The target was fumarase D, a bacterial protein. The site was a largely helical surface with a short adjoining loop, and the binder was a nanobody.

Target sequence: MDYEEMAQMRYQEMCRIVGDVVFAMVAEGHETKRVAIADVIRTELAKGLEKWDEDQLQCMELAVKLLEE

Starting nanobody: QVQLVESGGALVQPGGSLRLSCAASGRTISNFSMRWYRQAPGKEREWVAYIFYSGGTTAYEDSVKGRFTISRDDARNTVYLQMNSLKPEDTAVYYCAAHDILDPSSYVYWGQGTQVTVSS

Computed backbone of the complex, before any changes:
Amino acid sequence: MDYEEMAQMRYQEMCRIVGDVVFAMVAEGHETKRVAIADVIRTELAKGLEKWDEDQLQCMELAVKLLEE
Amino acid sequence: QVQLVESGGALVQPGGSLRLSCAASGRTISNFSMRWYRQAPGKEREWVAYIFYSGGTTAYEDSVKGRFTISRDDARNTVYLQMNSLKPEDTAVYYCAAHDILDPSSYVYWGQGTQVTVSS
């Protein structure tokens, strides 16, 4: 798998994670500003590698960086 | 292209403290998430602690919560593990690990490890 394919797959998984978070937040009646979404993902990062495999964690890391810029 | 070198492992009595260091070279670690793992004899390597690239988010394996603290000093290109209230079950080789969060691969850099022994 070349670099462009890896980057596209990483981007698609990031989008899936963020979408899941946003819809969960909407269902719970929470506001969905960038900082709020990033904070939810940071809470998932804080659960660590007992809960998340390495690839999931890395997708969440990139998502938080992009949301917080 | 990143090399990680752990240090600070020692023989210590139960209840003692140690600070492990992980010095990185080759590249700065400012965009890296950093981790500590450990491996006891005859066991699989297990995750211990995690720190996000910006330092605002940390995570710990349940058995070390409240006793271990991960921190980073990006100016010194170094990550630390402060270990307090050490127990015999903490005896292991401790490994530093790093991931560049801008790298679309799942590649993780590993150090060679430092031995921690907790024995009365």

All structures and binding effects here are model predictions, and experiments might show otherwise. Residues are numbered sequentially along each chain, not by an antibody scheme. Swapped residues belong to the nanobody, and the partners they touch belong to the target. Each design was built on the best one so far, called the template.

The first design made the swap Ser105Gly in CDR3, where serine grazed the target's Met6, Arg10 and Gln58. Computed binding went down. No reliable pose emerged, and such faint contacts explain little, though glycine may have loosened the loop.

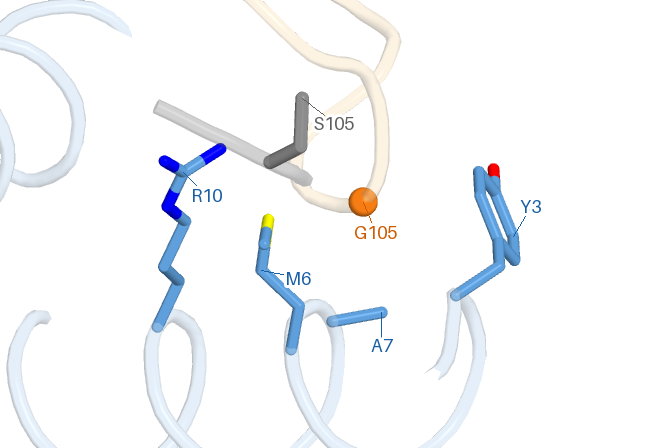
Ser105Gly near the target's Met6 and Arg10, with the old side chain gray, the new residue orange and target residues blue. These views use one predicted model apiece and draw its polar contacts as dashes; the text goes by what most predictions agree on, which may be fewer bonds.

The next design combined Phe52Asn in CDR2 with His99Ser, Ile101Trp and Leu102Glu in CDR3. Phe52 had rested on Arg42, Leu45, Glu61 and Val64, His99 hydrogen-bonded to Gln58, Ile101 lay against Glu61 and Lys65, and Leu102 met Lys65. This design was far inferior by the score. It could not be placed with confidence, perhaps because so much packing was disturbed at once.

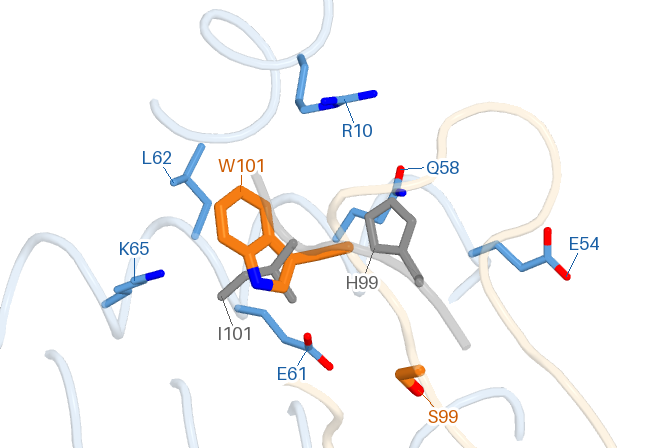
Ile101Trp and His99Ser beside the target's Gln58, Glu61 and Lys65.

Phe52Trp and Ile101Tyr enlarged two of those side chains, both touching the target's Glu61. The result was expected to be a much weaker binder. Its pose was uncertain, but the larger rings may have lacked room against the helix.

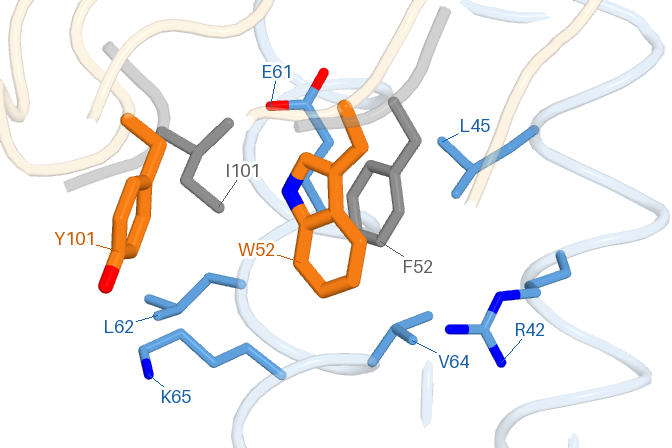
Phe52Trp and Ile101Tyr with the target's Leu45, Glu61, Val64 and Lys65.

Gly56Asp added an acidic side chain in CDR2, where glycine had only brushed Arg42. Computed binding went up, and this became the template. Asp56 formed a salt bridge with Arg42, which probably outweighed the loss of the nanobody's Phe52 packing against that arginine.

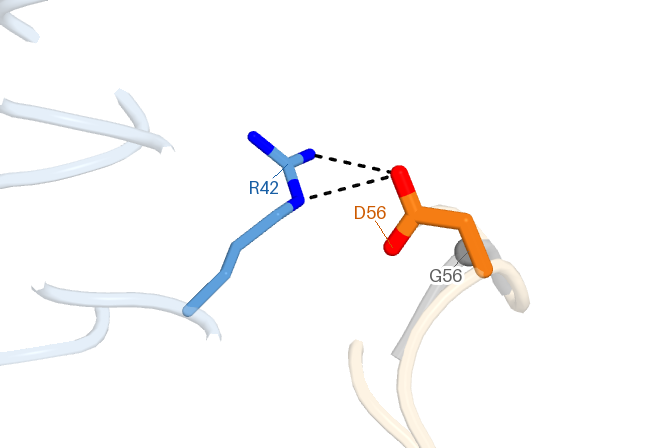
Gly56Asp next to the target's Arg42.

Tyr50Val and Ser105Trp came next. Tyr50 in CDR2 had pressed against Leu57 and Glu61, hydrogen-bonding to the latter, while Ser105 touched Met6. By the score, the pair was far inferior. Trp105 spread over Asp2, Tyr3 and Met6, but Val50 made no lasting contact, and the nanobody's Arg35 lost its salt bridge to the target's Glu61. Losing tyrosine's reach and hydroxyl was a plausible cause, though neither swap was tested alone.

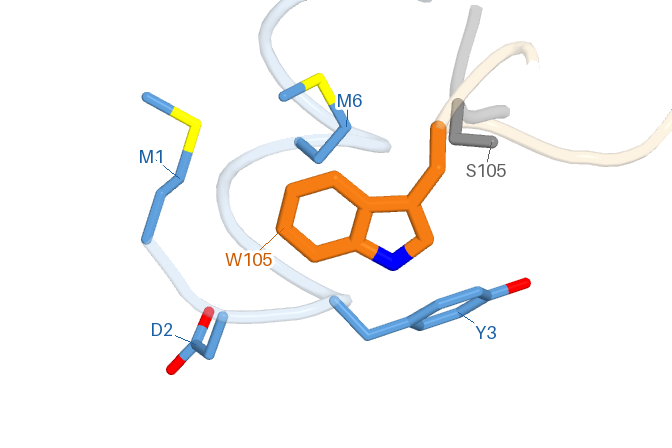
Ser105Trp by the target's Asp2, Tyr3 and Met6.

Thr58Ala changed a CDR2 residue that skimmed Ala46, and His99Arg replaced the histidine bonded to Gln58. Computed binding fell sharply. Arg99 kept a bond to Gln58 and paired with Asp55, but sat near the positive Arg10, while the nanobody's Ser106 lost its bonds to Arg10 and Asp55. Repulsion and crowding may have cost more than the salt bridge returned.

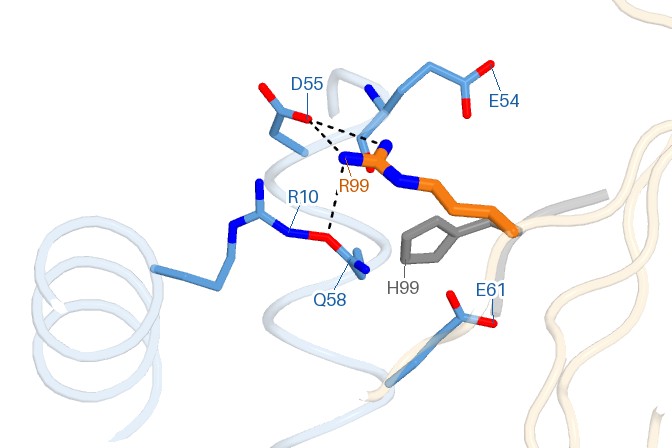
His99Arg among the target's Arg10, Asp55 and Gln58.

Another design joined Asp56Glu to the CDR3 swaps Ser106Gly, Tyr107Lys and Val108Leu. Asp56 had paired with Arg42, Ser106 bonded to Arg10, Asp55 and Gln58, Tyr107 scarcely reached Gln58, and Val108 leaned on Glu54. The combination was superior by the score, and all four swaps entered the template. Gly106 kept the backbone bond to Gln58 and Leu108 stayed on Glu54, but Lys107 had no steady partner, and Glu56 lost the salt bridge and approached the negative Glu68. The nanobody's Arg35 and Asp62 gained packing on Glu54 and Glu50, respectively. The fit may have shifted favorably, but the contacts did not clearly explain the gain.

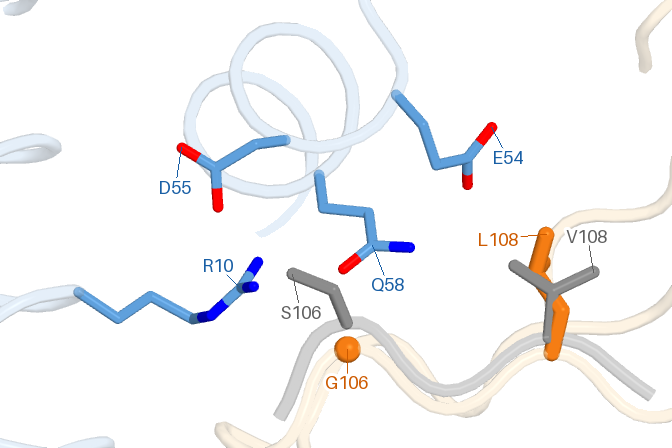
Ser106Gly and Val108Leu with the target's Arg10, Glu54, Asp55 and Gln58.

In CDR1, Ser33Arg replaced a small residue that hydrogen-bonded to the target's Glu61. This swap alone was expected to give a much weaker binder. No dependable pose was found. Although arginine complements an acidic patch in charge, it was probably too long for the space serine occupied.

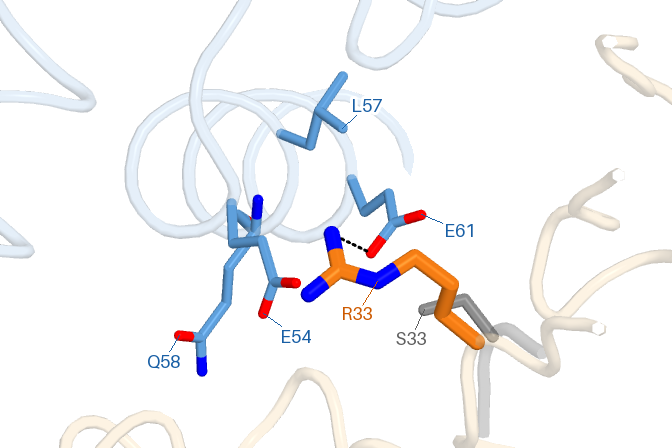
Ser33Arg near the target's Glu54, Leu57, Gln58 and Glu61.

Ala59Leu enlarged a CDR2 residue resting on Ala46, while Gly106Ser restored serine where the backbone bonded to Gln58. Computed binding dropped steeply, and the pose was unresolved. Since earlier templates had accommodated Ser106, crowding by leucine seemed the likelier cause.

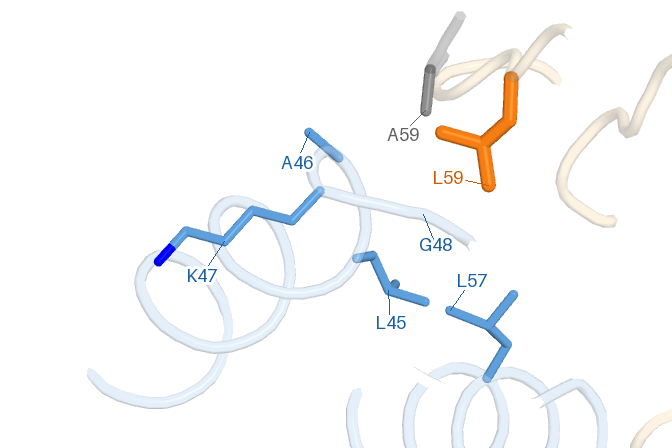
Ala59Leu beside the target's Leu45, Ala46 and Gly48.

Phe52Leu and Glu56Asp shortened two CDR2 side chains. Phe52 had covered Leu45, Glu61 and Val64, and Glu56 lay near Glu68. This design was expected to be a stronger binder and became the template. Leu52 still touched Leu45 and Glu61, while Asp56 regained the Arg42 salt bridge. Better charge pairing probably helped, in keeping with Gly56Asp, though leucine's share could not be separated.

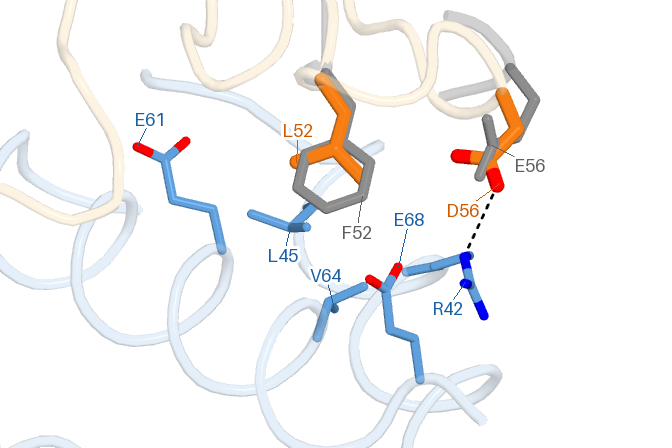
Phe52Leu and Glu56Asp with the target's Arg42, Leu45, Glu61 and Glu68.

Tyr53Asn removed a CDR2 ring that lay along Lys65 and hydrogen-bonded to Glu68. The design was inferior by the score. Asn53 held no steady contact, suggesting that it was too short to do either of tyrosine's jobs.

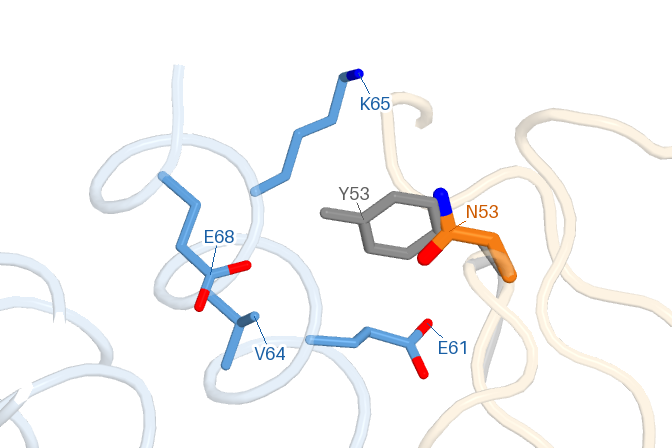
Tyr53Asn near the target's Lys65 and Glu68.

Ala59His put a ring in place of the methyl group touching Ala46. Computed binding went far down. His59 reached both Ala46 and Gly48, but the nanobody's framework Trp47 lost its packing on Gly48 and Glu50, and its Thr57 came off Arg42. The extra bulk apparently pried neighboring residues away from the target.

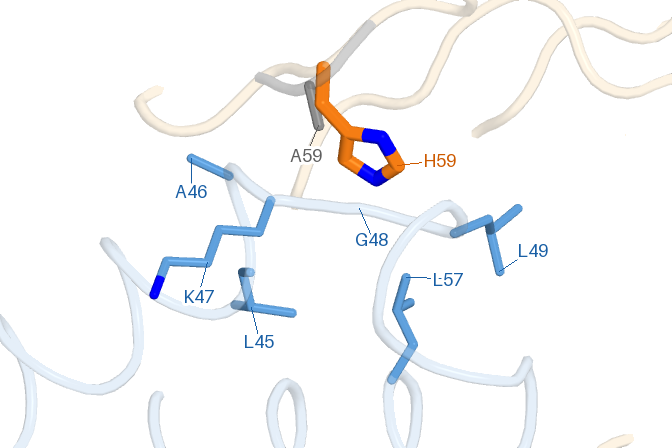
Ala59His by the target's Ala46, Gly48 and Leu49.

Asp56Arg, Ala59Leu, His99Arg and Gly106Ser together changed the residues touching Arg42, Ala46 and, for the last two, Gln58. A much weaker binder was predicted. Without a trustworthy pose the cause remained open, but a positive charge facing Arg42 and bulk at position 59 were both plausible burdens.

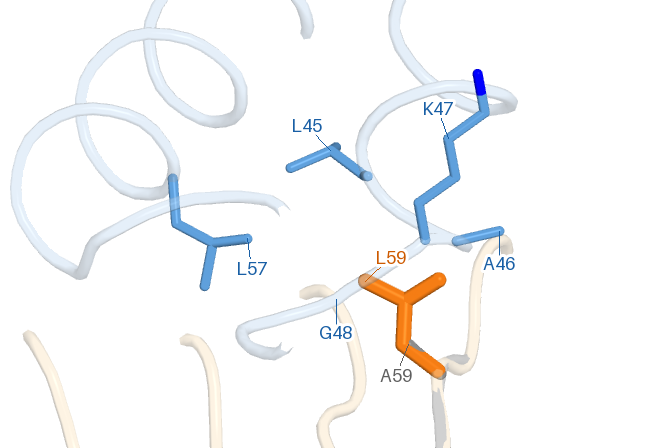
Ala59Leu laid onto the earlier design's pose, near the target's Leu45, Ala46 and Gly48.

His99Arg and Gly106Ser were then tried as a pair, both at residues contacting Gln58. This too was far inferior by the score. Arg99 formed a salt bridge with Glu54, and Ser106 bonded to Arg10, Asp55 and Gln58, while the nanobody's Asp62 and Ser105 lost packing on Glu50 and Met6. Polar groups must shed water to meet, so the new bonds may not have repaid that cost.

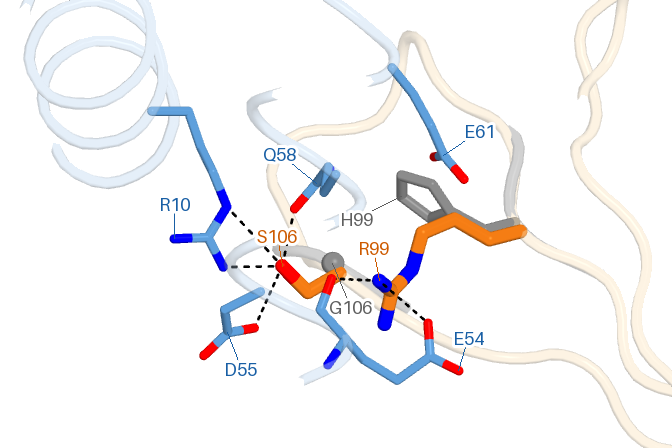
His99Arg and Gly106Ser among the target's Arg10, Glu54, Asp55 and Gln58.

Ala59Val and His99Ala enlarged the side chain on Ala46 and trimmed the one on Gln58. Computed binding decreased greatly. Val59 met Gly48 and Leu49 instead, and Ala99 hardly reached Gln58. The nanobody's Trp47 and Thr57 lost the same contacts as with Ala59His, again suggesting crowding, possibly compounded by the missing histidine.

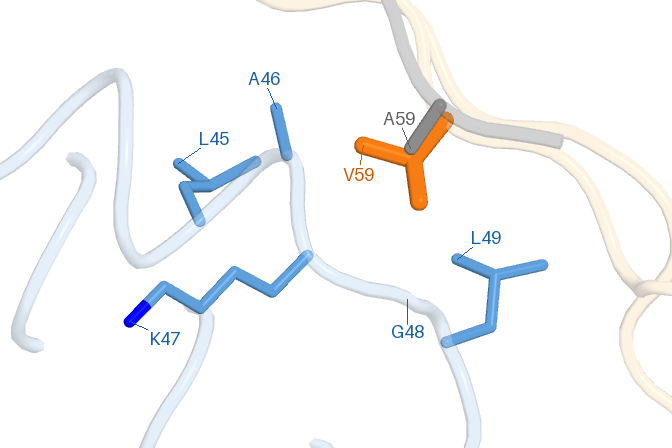
Ala59Val beside the target's Ala46, Gly48 and Leu49.

Leu52Lys altered the residue lying on the target's Leu45 and Glu61, and Asp103Tyr a CDR3 residue that grazed Arg10. The design was expected to bind far more weakly. It had no settled pose. Burying a charge beside Leu45 may have been costly, although the tyrosine could also have contributed.

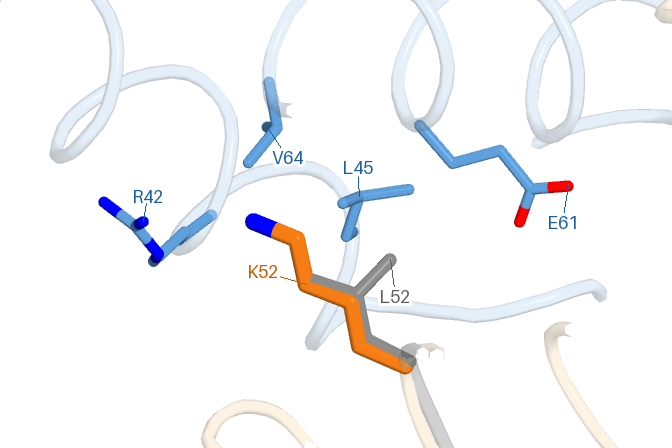
Leu52Lys laid onto the earlier design's pose, with the target's Arg42, Leu45, Glu61 and Val64.

Tyr53Arg, Thr57Ser, Leu102Ile and Gly106Ala came as a set. Tyr53 had engaged Lys65 and Glu68, and Thr57 nestled against Arg42, Leu45 and Ala46. Leu102 lightly touched Tyr3, Leu62 and Lys65, and Gly106 bonded to Gln58. By the score this set was far inferior, and no convincing pose emerged. Arginine near Lys65 and the loss of threonine's methyl group were possible reasons.

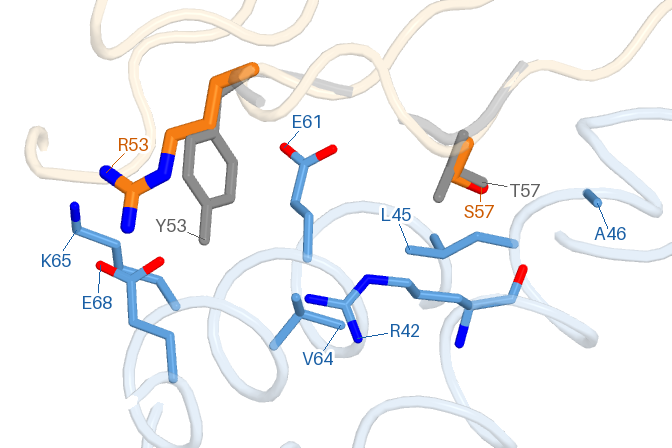
Tyr53Arg and Thr57Ser laid onto the earlier design's pose, near the target's Arg42, Leu45, Lys65 and Glu68.

The best design overall was the template formed by Phe52Leu and Glu56Asp. It differed from the start by Phe52Leu, Gly56Asp, Ser106Gly, Tyr107Lys and Val108Leu, had a confidently modelled interface, and was expected to be a much stronger binder.

Final nanobody: QVQLVESGGALVQPGGSLRLSCAASGRTISNFSMRWYRQAPGKEREWVAYILYSGDTTAYEDSVKGRFTISRDDARNTVYLQMNSLKPEDTAVYYCAAHDILDPSGKLYWGQGTQVTVSS

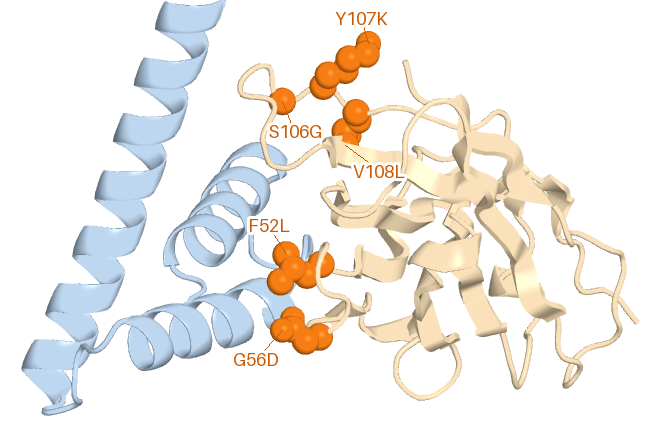
The whole final complex, with the target pale blue, the nanobody pale orange and side chains that differ from the start as orange spheres.

For this target, the predictions favored a nanobody that met the target's Glu61 with a small Ser33, a positive Arg35 and the hydroxyl of Tyr50. They favored aspartate at position 56 opposite Arg42, tyrosine at 53 reaching Lys65 and Glu68, and nonpolar side chains of moderate size at 52 and 101. Alanine suited position 59, apparently leaving the nanobody's Trp47 room to lie on the target's loop. In CDR3, the preferred arrangement held His99 against Gln58 and Pro104 against Tyr3, Met6 and Ala7, with Gly106, Lys107 and Leu108 supported only as a group.

The predictions argued against bulk at nanobody position 59, arginine at 33 and a short side chain at 53. Less directly, through combined swaps, they also argued against replacing His99 or Tyr50, or putting a polar or oversized residue at 52. New contacts were generally a poor trade when they displaced packing already in place.